Changes to a helical minibinder against a Hornefia TetR domain

The target is the Transcriptional regulator TetR C-terminal Firmicutes type domain-containing protein from Hornefia.

Target sequence: MADLCRQTIFCDLASTLQDNTGYDQWVDGFRSILYYGRANRKMFFHIFFSDYRSSLMTALDEYSHNIIRKAIRRCADDSRISVSSETINFMSDFYYFVFIGVIRQDISTRFSSDPEQILAGCQVTMESSIQKSLMKFAAAGK

Starting binder: GNSEEIKEAMRMYNRIKKFAEDLQKDLKEYEKEAEDDDDDDDDEEELEDIIGFMRFMLNLLMFMLKDLKKEIRELLQ

The two are predicted to dock like this:
Amino acid sequence: MADLCRQTIFCDLASTLQDNTGYDQWVDGFRSILYYGRANRKMFFHIFFSDYRSSLMTALDEYSHNIIRKAIRRCADDSRISVSSETINFMSDFYYFVFIGVIRQDISTRFSSDPEQILAGCQVTMESSIQKSLMKFAAAGK
Amino acid sequence: GNSEEIKEAMRMYNRIKKFAEDLQKDLKEYEKEAEDDDDDDDDEEELEDIIGFMRFMLNLLMFMLKDLKKEIRELLQ
Repeated sequence: MADLCRQTIFCDLASTLQDNTGYDQWVDGFRSILYYGRANRKMFFHIFFSDYRSSLMTALDEYSHNIIRKAIRRCADDSRISVSSETINFMSDFYYFVFIGVIRQDISTRFSSDPEQILAGCQVTMESSIQKSLMKFAAAGK
Repeated sequence: GNSEEIKEAMRMYNRIKKFAEDLQKDLKEYEKEAEDDDDDDDDEEELEDIIGFMRFMLNLLMFMLKDLKKEIRELLQ
């Protein structure tokens, strides 16, 4: 059960991050991350008190930045919006800090928040913001 | 260009691969300790939790390596 559950969540996250062409599909991936933490609280606590914390966080930071950058670039390409590499990098850093901040806060409260409240807040706040921002940057020649 | 993207992806791949290899070595030691003739259920549960956590991290790292390898192959085209 635990191994199958881990494989299912892992596959869902990978599919959402790699093949996603719209913002709403990112929400499903983010939901999976939030629920995975709640299902595996003991494992997350072992991470934070282990010798592997620093190495794992570094790997996750690098990989997450890369994935978010690719998703924003794909969104621009799919929408036929042309922006500079500097714009893509800025937006990628911005959204990375938002997602990691939400996750870190959830961990610091020991997953005490309702994950659907977190998701709804993120959806409302970020609704269409990637595409709208890309369009505004493009209109400004950025 | 693609050359700088390839270099960055390869650096990330090599760092994650090194971590995964080190983790796999440690995991083998924990798995060997779990095979000892210790019948204490409390110690076994903690060790099983630790082994489970290490296997989860390794699976995640191996997925990241597979994805990065695919990215590098695509950039080389």

Nothing here is tested at the bench; all structures and effects on binding are model predictions.

Round 1 is L60F+F63E. In the binder's second helix, Leu60 rests against target Phe10 and Phe63 against target Ala14. The variant is predicted to be far less able to bind. The model cannot place it reliably. Extra bulk at 60 or a charge facing a nonpolar patch at 63 could be responsible.

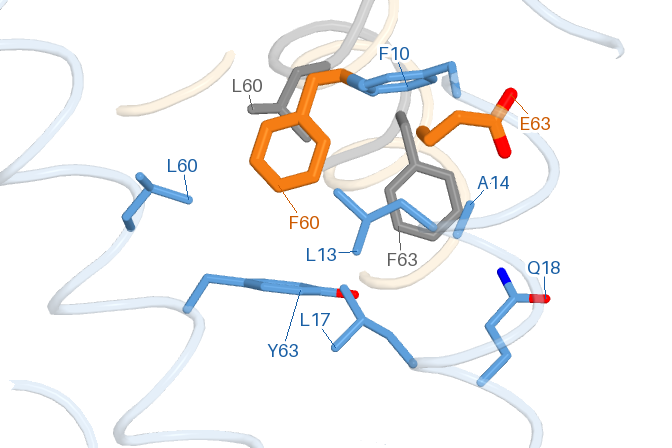
L60F+F63E near target Phe10 and Ala14, with old side chains gray, new ones orange and target residues blue. Throughout, dashed lines are the polar contacts of just the one model drawn; some don't hold up in repeat predictions, and the text doesn't count them.

Round 2 tries R15H+D26A in the first helix. Arg15 forms a salt bridge with target Glu62, while Asp26 touches and hydrogen-bonds to target Tyr52. In this model, the pair appears to leave the binder much worse at binding. Its position becomes uncertain. Histidine is short and mostly neutral, and alanine has no polar side chain, so both links are probably lost.

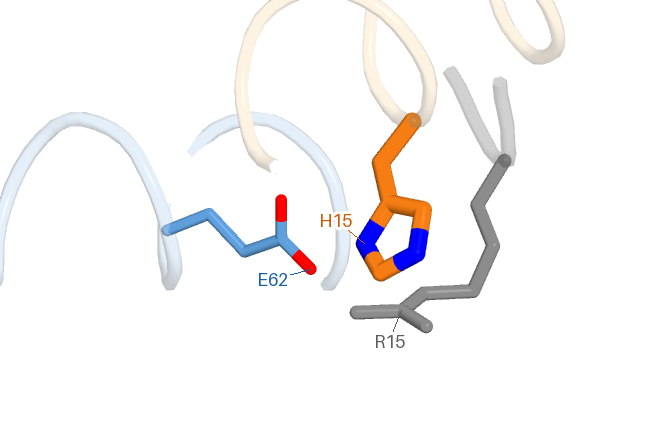
R15H beside target Glu62.

Round 3 makes D26L alone, replacing the same partner of target Tyr52. Predicted consequence: greatly weakened binding. No dependable arrangement emerges. Leucine is close to aspartate in size but cannot accept a hydrogen bond, which suggests, as alanine did, that the polar group matters.

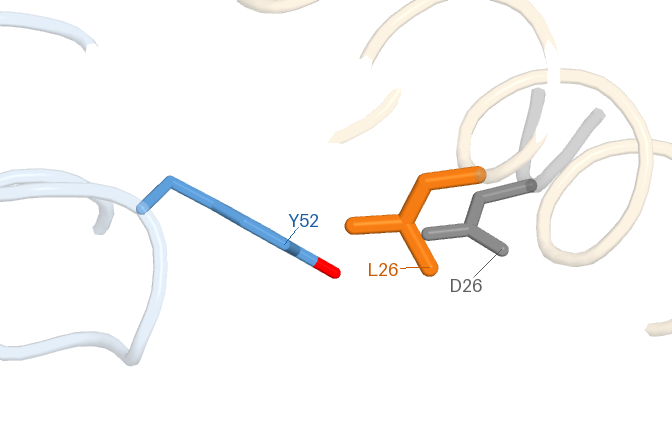
D26L beside target Tyr52.

Round 4 is M12K+F53H. Met12, in the first helix, lies against target Glu62 and Asn66; Phe53, in the second, covers target Met43, His46 and Ile47. This variant is predicted to bind less well. Its contacts cannot be assigned. Both changes make a hydrophobic side chain more polar, which may raise the cost of burying it.

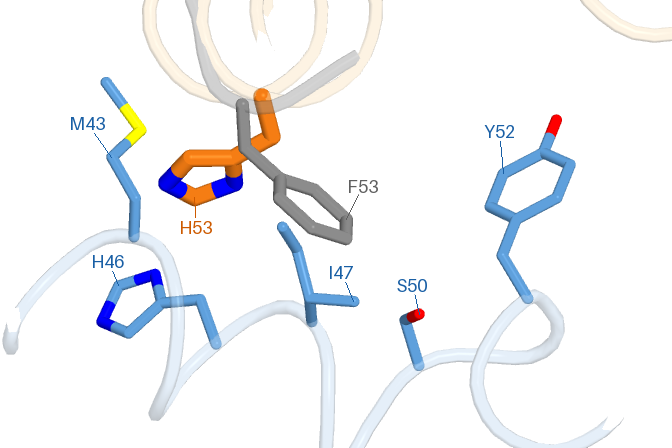
F53H among target Met43, His46 and Ile47.

Round 5 tries F63D+L68F in the second helix, where Phe63 meets target Ala14 and Leu68 only grazes target Asn66. In this model, the binder appears far worse at binding, and it finds no settled position. Both acids tried at 63 accompany large losses, hinting at a preference for a nonpolar residue, though neither comes alone.

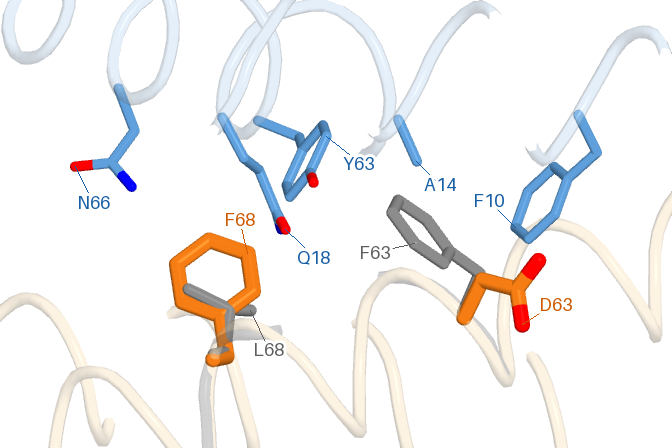
F63D+L68F laid onto the earlier design's pose, near target Ala14, Tyr63 and Asn66.

Round 6 is M54W+E71R, also in the second helix. Met54 touches target Tyr52, and Glu71 hydrogen-bonds to target Asn66 and pairs with target Lys70. Expected consequence: much weaker binding. The modelled complex is unreliable. Arginine would bring a positive charge up to the lysine, and tryptophan may crowd the tyrosine.

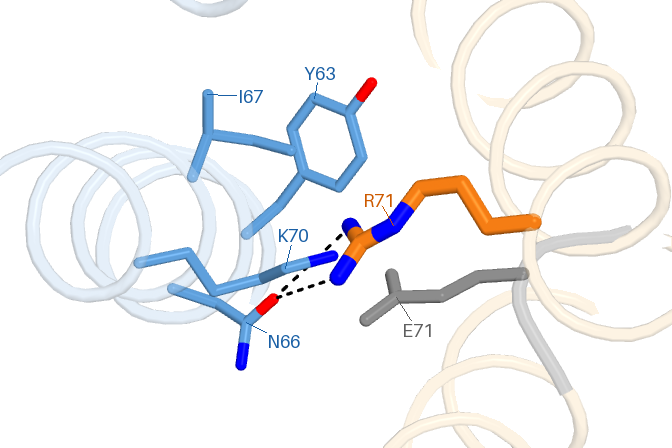
E71R near target Asn66 and Lys70.

Round 7 combines F19L+D49M. Phe19, in the first helix, sits against target Tyr52, Ser55 and Leu56; Asp49, in the second, forms a salt bridge with target Lys42. The variant is expected to be less able to bind. Where it sits is unclear. Leucine may cover less of the patch than the ring does, though the missing charge could also count.

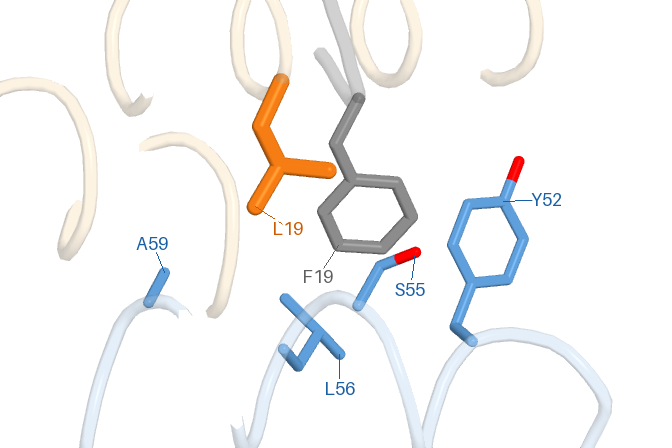
F19L against target Tyr52, Ser55 and Leu56.

Round 8 makes D67Q. Asp67, in the second helix, contacts and hydrogen-bonds to target Gln18 and Tyr63. In this model, the change appears to make binding far worse. The binder has no trustworthy placement. Glutamine can still form hydrogen bonds, so the site probably depends on aspartate's charge or exact reach.

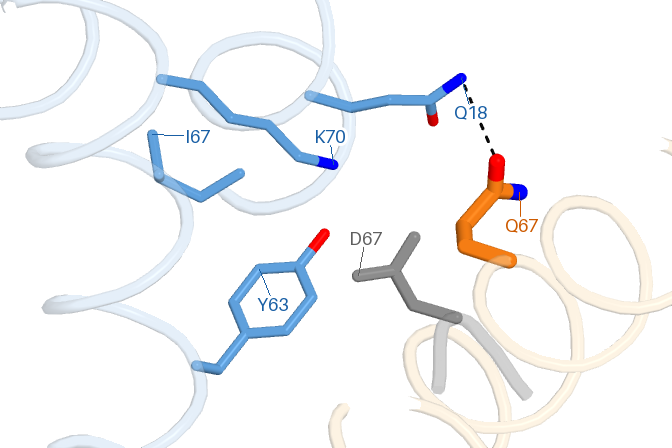
D67Q near target Gln18 and Tyr63.

Round 9 is L23I+R73D. Leu23, in the first helix, leans on target Tyr52, while the binder's Arg73, in the second, has no lasting target contact. Predicted consequence: greatly strengthened binding. Both changes enter the baseline. Ile23 still meets Tyr52, and Asp73 stays clear of the target. Binder Phe53 now reaches Tyr52 and Phe56 gains target Asn40 and Phe44, while Asp67 loses its close fit against Gln18. The second helix may seat better, but the contacts do not show which change causes this.

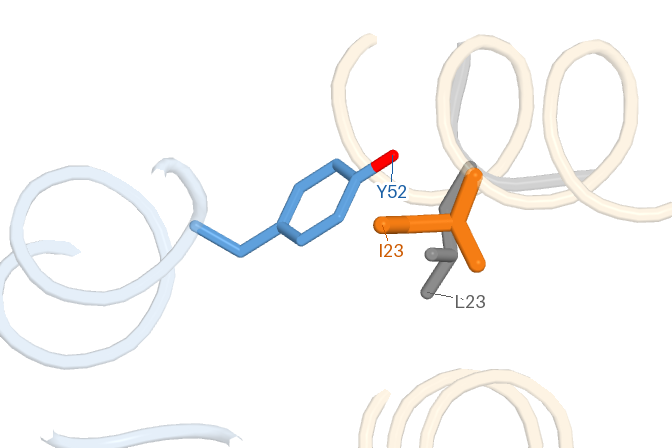
L23I beside target Tyr52.

Round 10 makes F53M. In the new baseline, Phe53 touches target His46, Ile47, Ser50 and Tyr52. The variant is predicted to be better able to bind, and it becomes the baseline. Met53 keeps all four partners, while binder Phe56 loses target Asn40. The contacts alone do not explain the gain; a long, flexible hydrophobic chain may fit this surface better than a rigid ring.

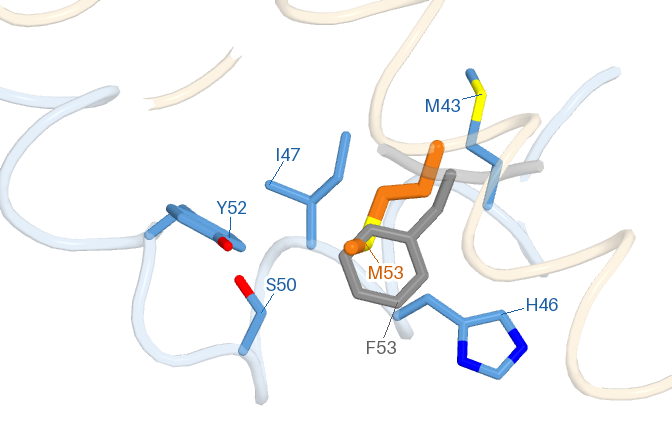
F53M among target His46, Ile47, Ser50 and Tyr52.

Round 11 tries M12F+M53A. Met12 now contacts target Glu62, Tyr63 and Asn66, and Met53 spans target His46, Ile47, Ser50 and Tyr52. In this model, the binder appears much worse at binding. Phe12 loses Asn66, and Ala53 touches only Met43 and Ile47. Binder Ile16 gains target Ala59, but Leu68 leaves target Tyr63. Alanine probably underfills its site, and the ring at 12 may add to the loss.

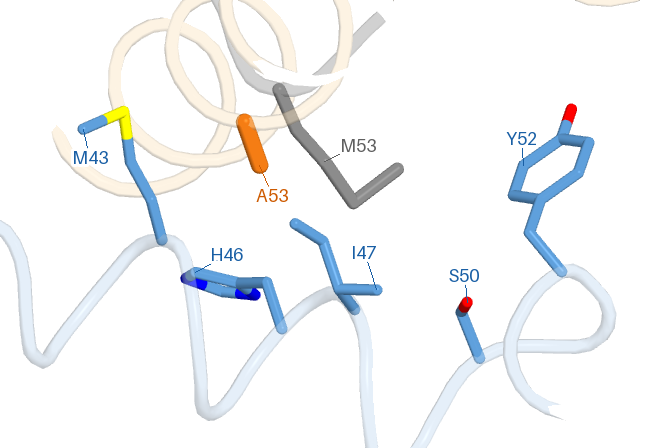
M53A among target Met43, His46, Ile47, Ser50 and Tyr52.

Round 12 is F19M+D49K. Phe19 still lies against target Tyr52, Ser55 and Leu56, and Asp49 pairs with target Lys42. Computed consequence: sharply weakened binding. The model cannot settle on a complex. Methionine lacks the flat aromatic face, and the new lysine could repel Lys42.

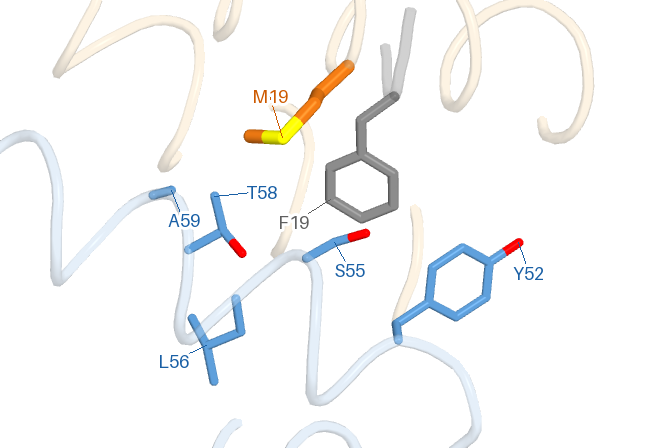
F19M against target Tyr52, Ser55 and Leu56.

Round 13 tries F19M+D67S, replacing that same ring and the aspartate that hydrogen-bonds to target Gln18 and Tyr63. This variant is expected to be far less able to bind. Its placement is again doubtful. Serine, like glutamine, lacks aspartate's charge. Every replacement of Phe19 accompanies a loss, consistent with a need for the ring, although none isolates it.

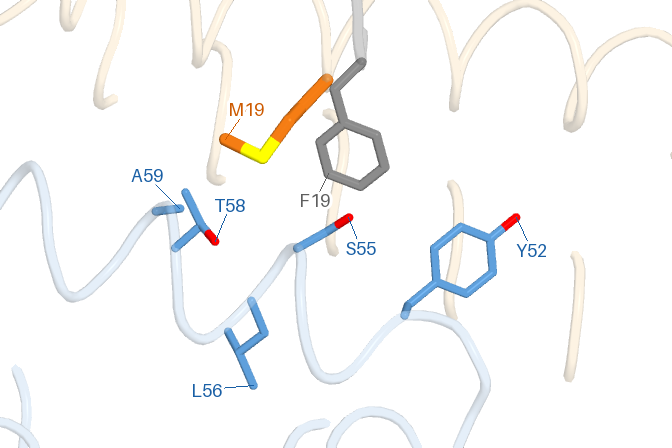
F19M near target Tyr52, Leu56 and Ala59.

Round 14 is D49T+F56N. Asp49 pairs with target Lys42, and Phe56, in the second helix, nestles among target Tyr36, Met43, Phe44 and Ile47. In this model, the pair appears to worsen binding greatly. Thr49 only brushes Lys42, and Asn56 instead touches and hydrogen-bonds to target Arg6. Binder Met53 shifts to Lys42, leaving Ile47, Ser50 and Tyr52. Small first-helix gains at target Ala59 and Glu62 seemingly cannot offset the lost hydrophobic contact.

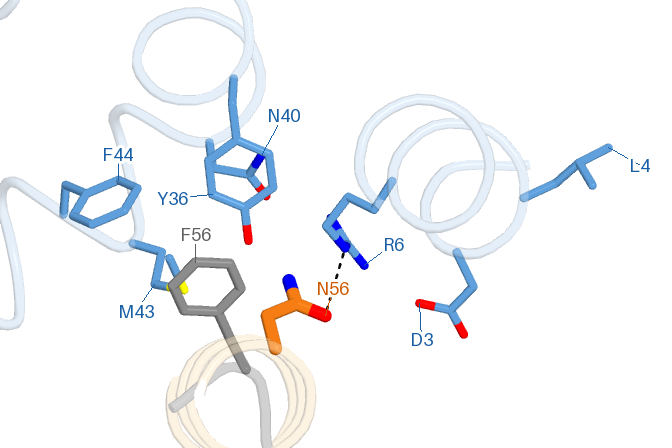
F56N near target Arg6, Tyr36, Met43 and Phe44.

Round 15 makes R15K, at the salt bridge with target Glu62. Predicted consequence: roughly preserved binding. The baseline stays as it is. Lys15 keeps the bridge, while binder Met64 loses target Ala59. A long, positively charged side chain appears sufficient, which also fits the earlier result with histidine.

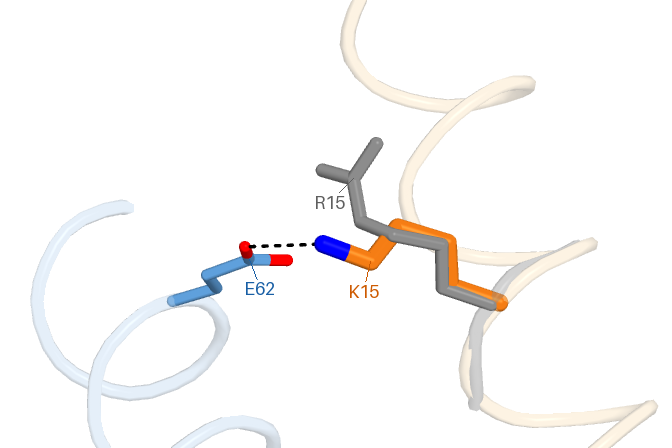
R15K beside target Glu62.

Round 16 is M12I+D22A in the first helix. Met12 touches target Glu62, Tyr63 and Asn66, whereas Asp22 has no persistent partner on the target. The variant is predicted to be better able to bind, and both changes are kept. Ile12 retains Glu62 and Asn66, and Ala22 makes no stable contact. Binder Met53 gains target Met43 and Phe56 regains Asn40, while the Asp49 bridge and the Met64 contact with Ala59 disappear. Compact isoleucine may fit better, or alanine may steady the helix. The bridge to Lys42 seems dispensable, pointing toward the partner changes in the earlier losses involving Asp49.

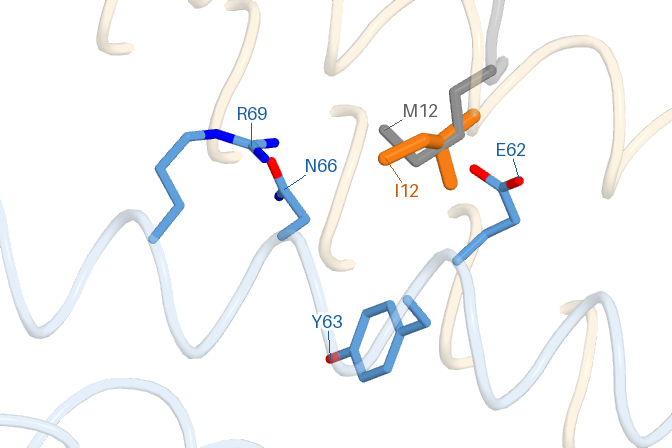
M12I near target Glu62, Tyr63 and Asn66.

The best design carries M12I+D22A+L23I+F53M+R73D. It is predicted to bind far better than the starting binder, and its interface is modelled with confidence.

Final binder: GNSEEIKEAMRIYNRIKKFAEAIQKDLKEYEKEAEDDDDDDDDEEELEDIIGMMRFMLNLLMFMLKDLKKEIDELLQ

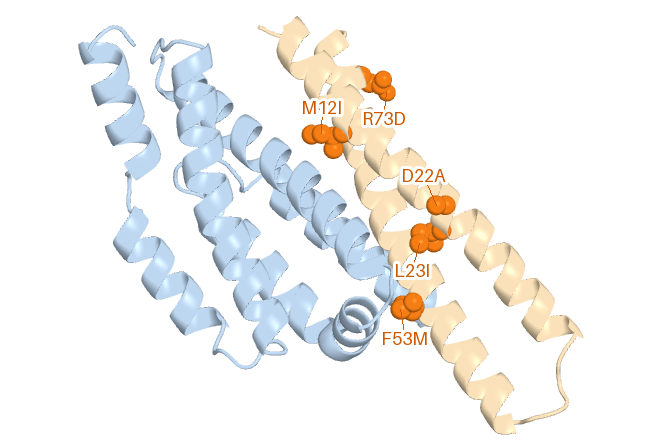
The final complex, with the target pale blue, the binder pale orange and the changed side chains as orange spheres.

The predictions favor hydrophobic coverage of this largely helical surface. On the binder's first helix, Ile12 meets target Glu62 and Asn66, Ile16 meets Ala59, and aromatic Phe19 and Ile23 lie against Tyr52. On the second, flexible Met53, aromatic Phe56, Met57 and Leu60 cover the target patch formed by Tyr36, Met43, Phe44, Ile47 and Tyr52, while Met64 and Leu68 meet target Tyr63.

Around this core, the predictions favor matched polar groups on the binder: aspartate at 26 for target Tyr52, aspartate at 67 for target Tyr63, arginine or lysine at 15 for target Glu62, and glutamate at 71 for target Asn66 and Lys70. Binder Glu5 and Glu8 also pair with target Arg73 and Arg69, though neither is varied here.

The clearest things to avoid are replacing binder Asp26 with a nonpolar residue and exchanging Asp67 even for a neutral polar one. On weaker evidence from paired changes, the predictions also disfavor lysine or phenylalanine at 12, loss of the ring at 19, small or polar residues at 53 and 56, acids at 63, and a positive charge at 71.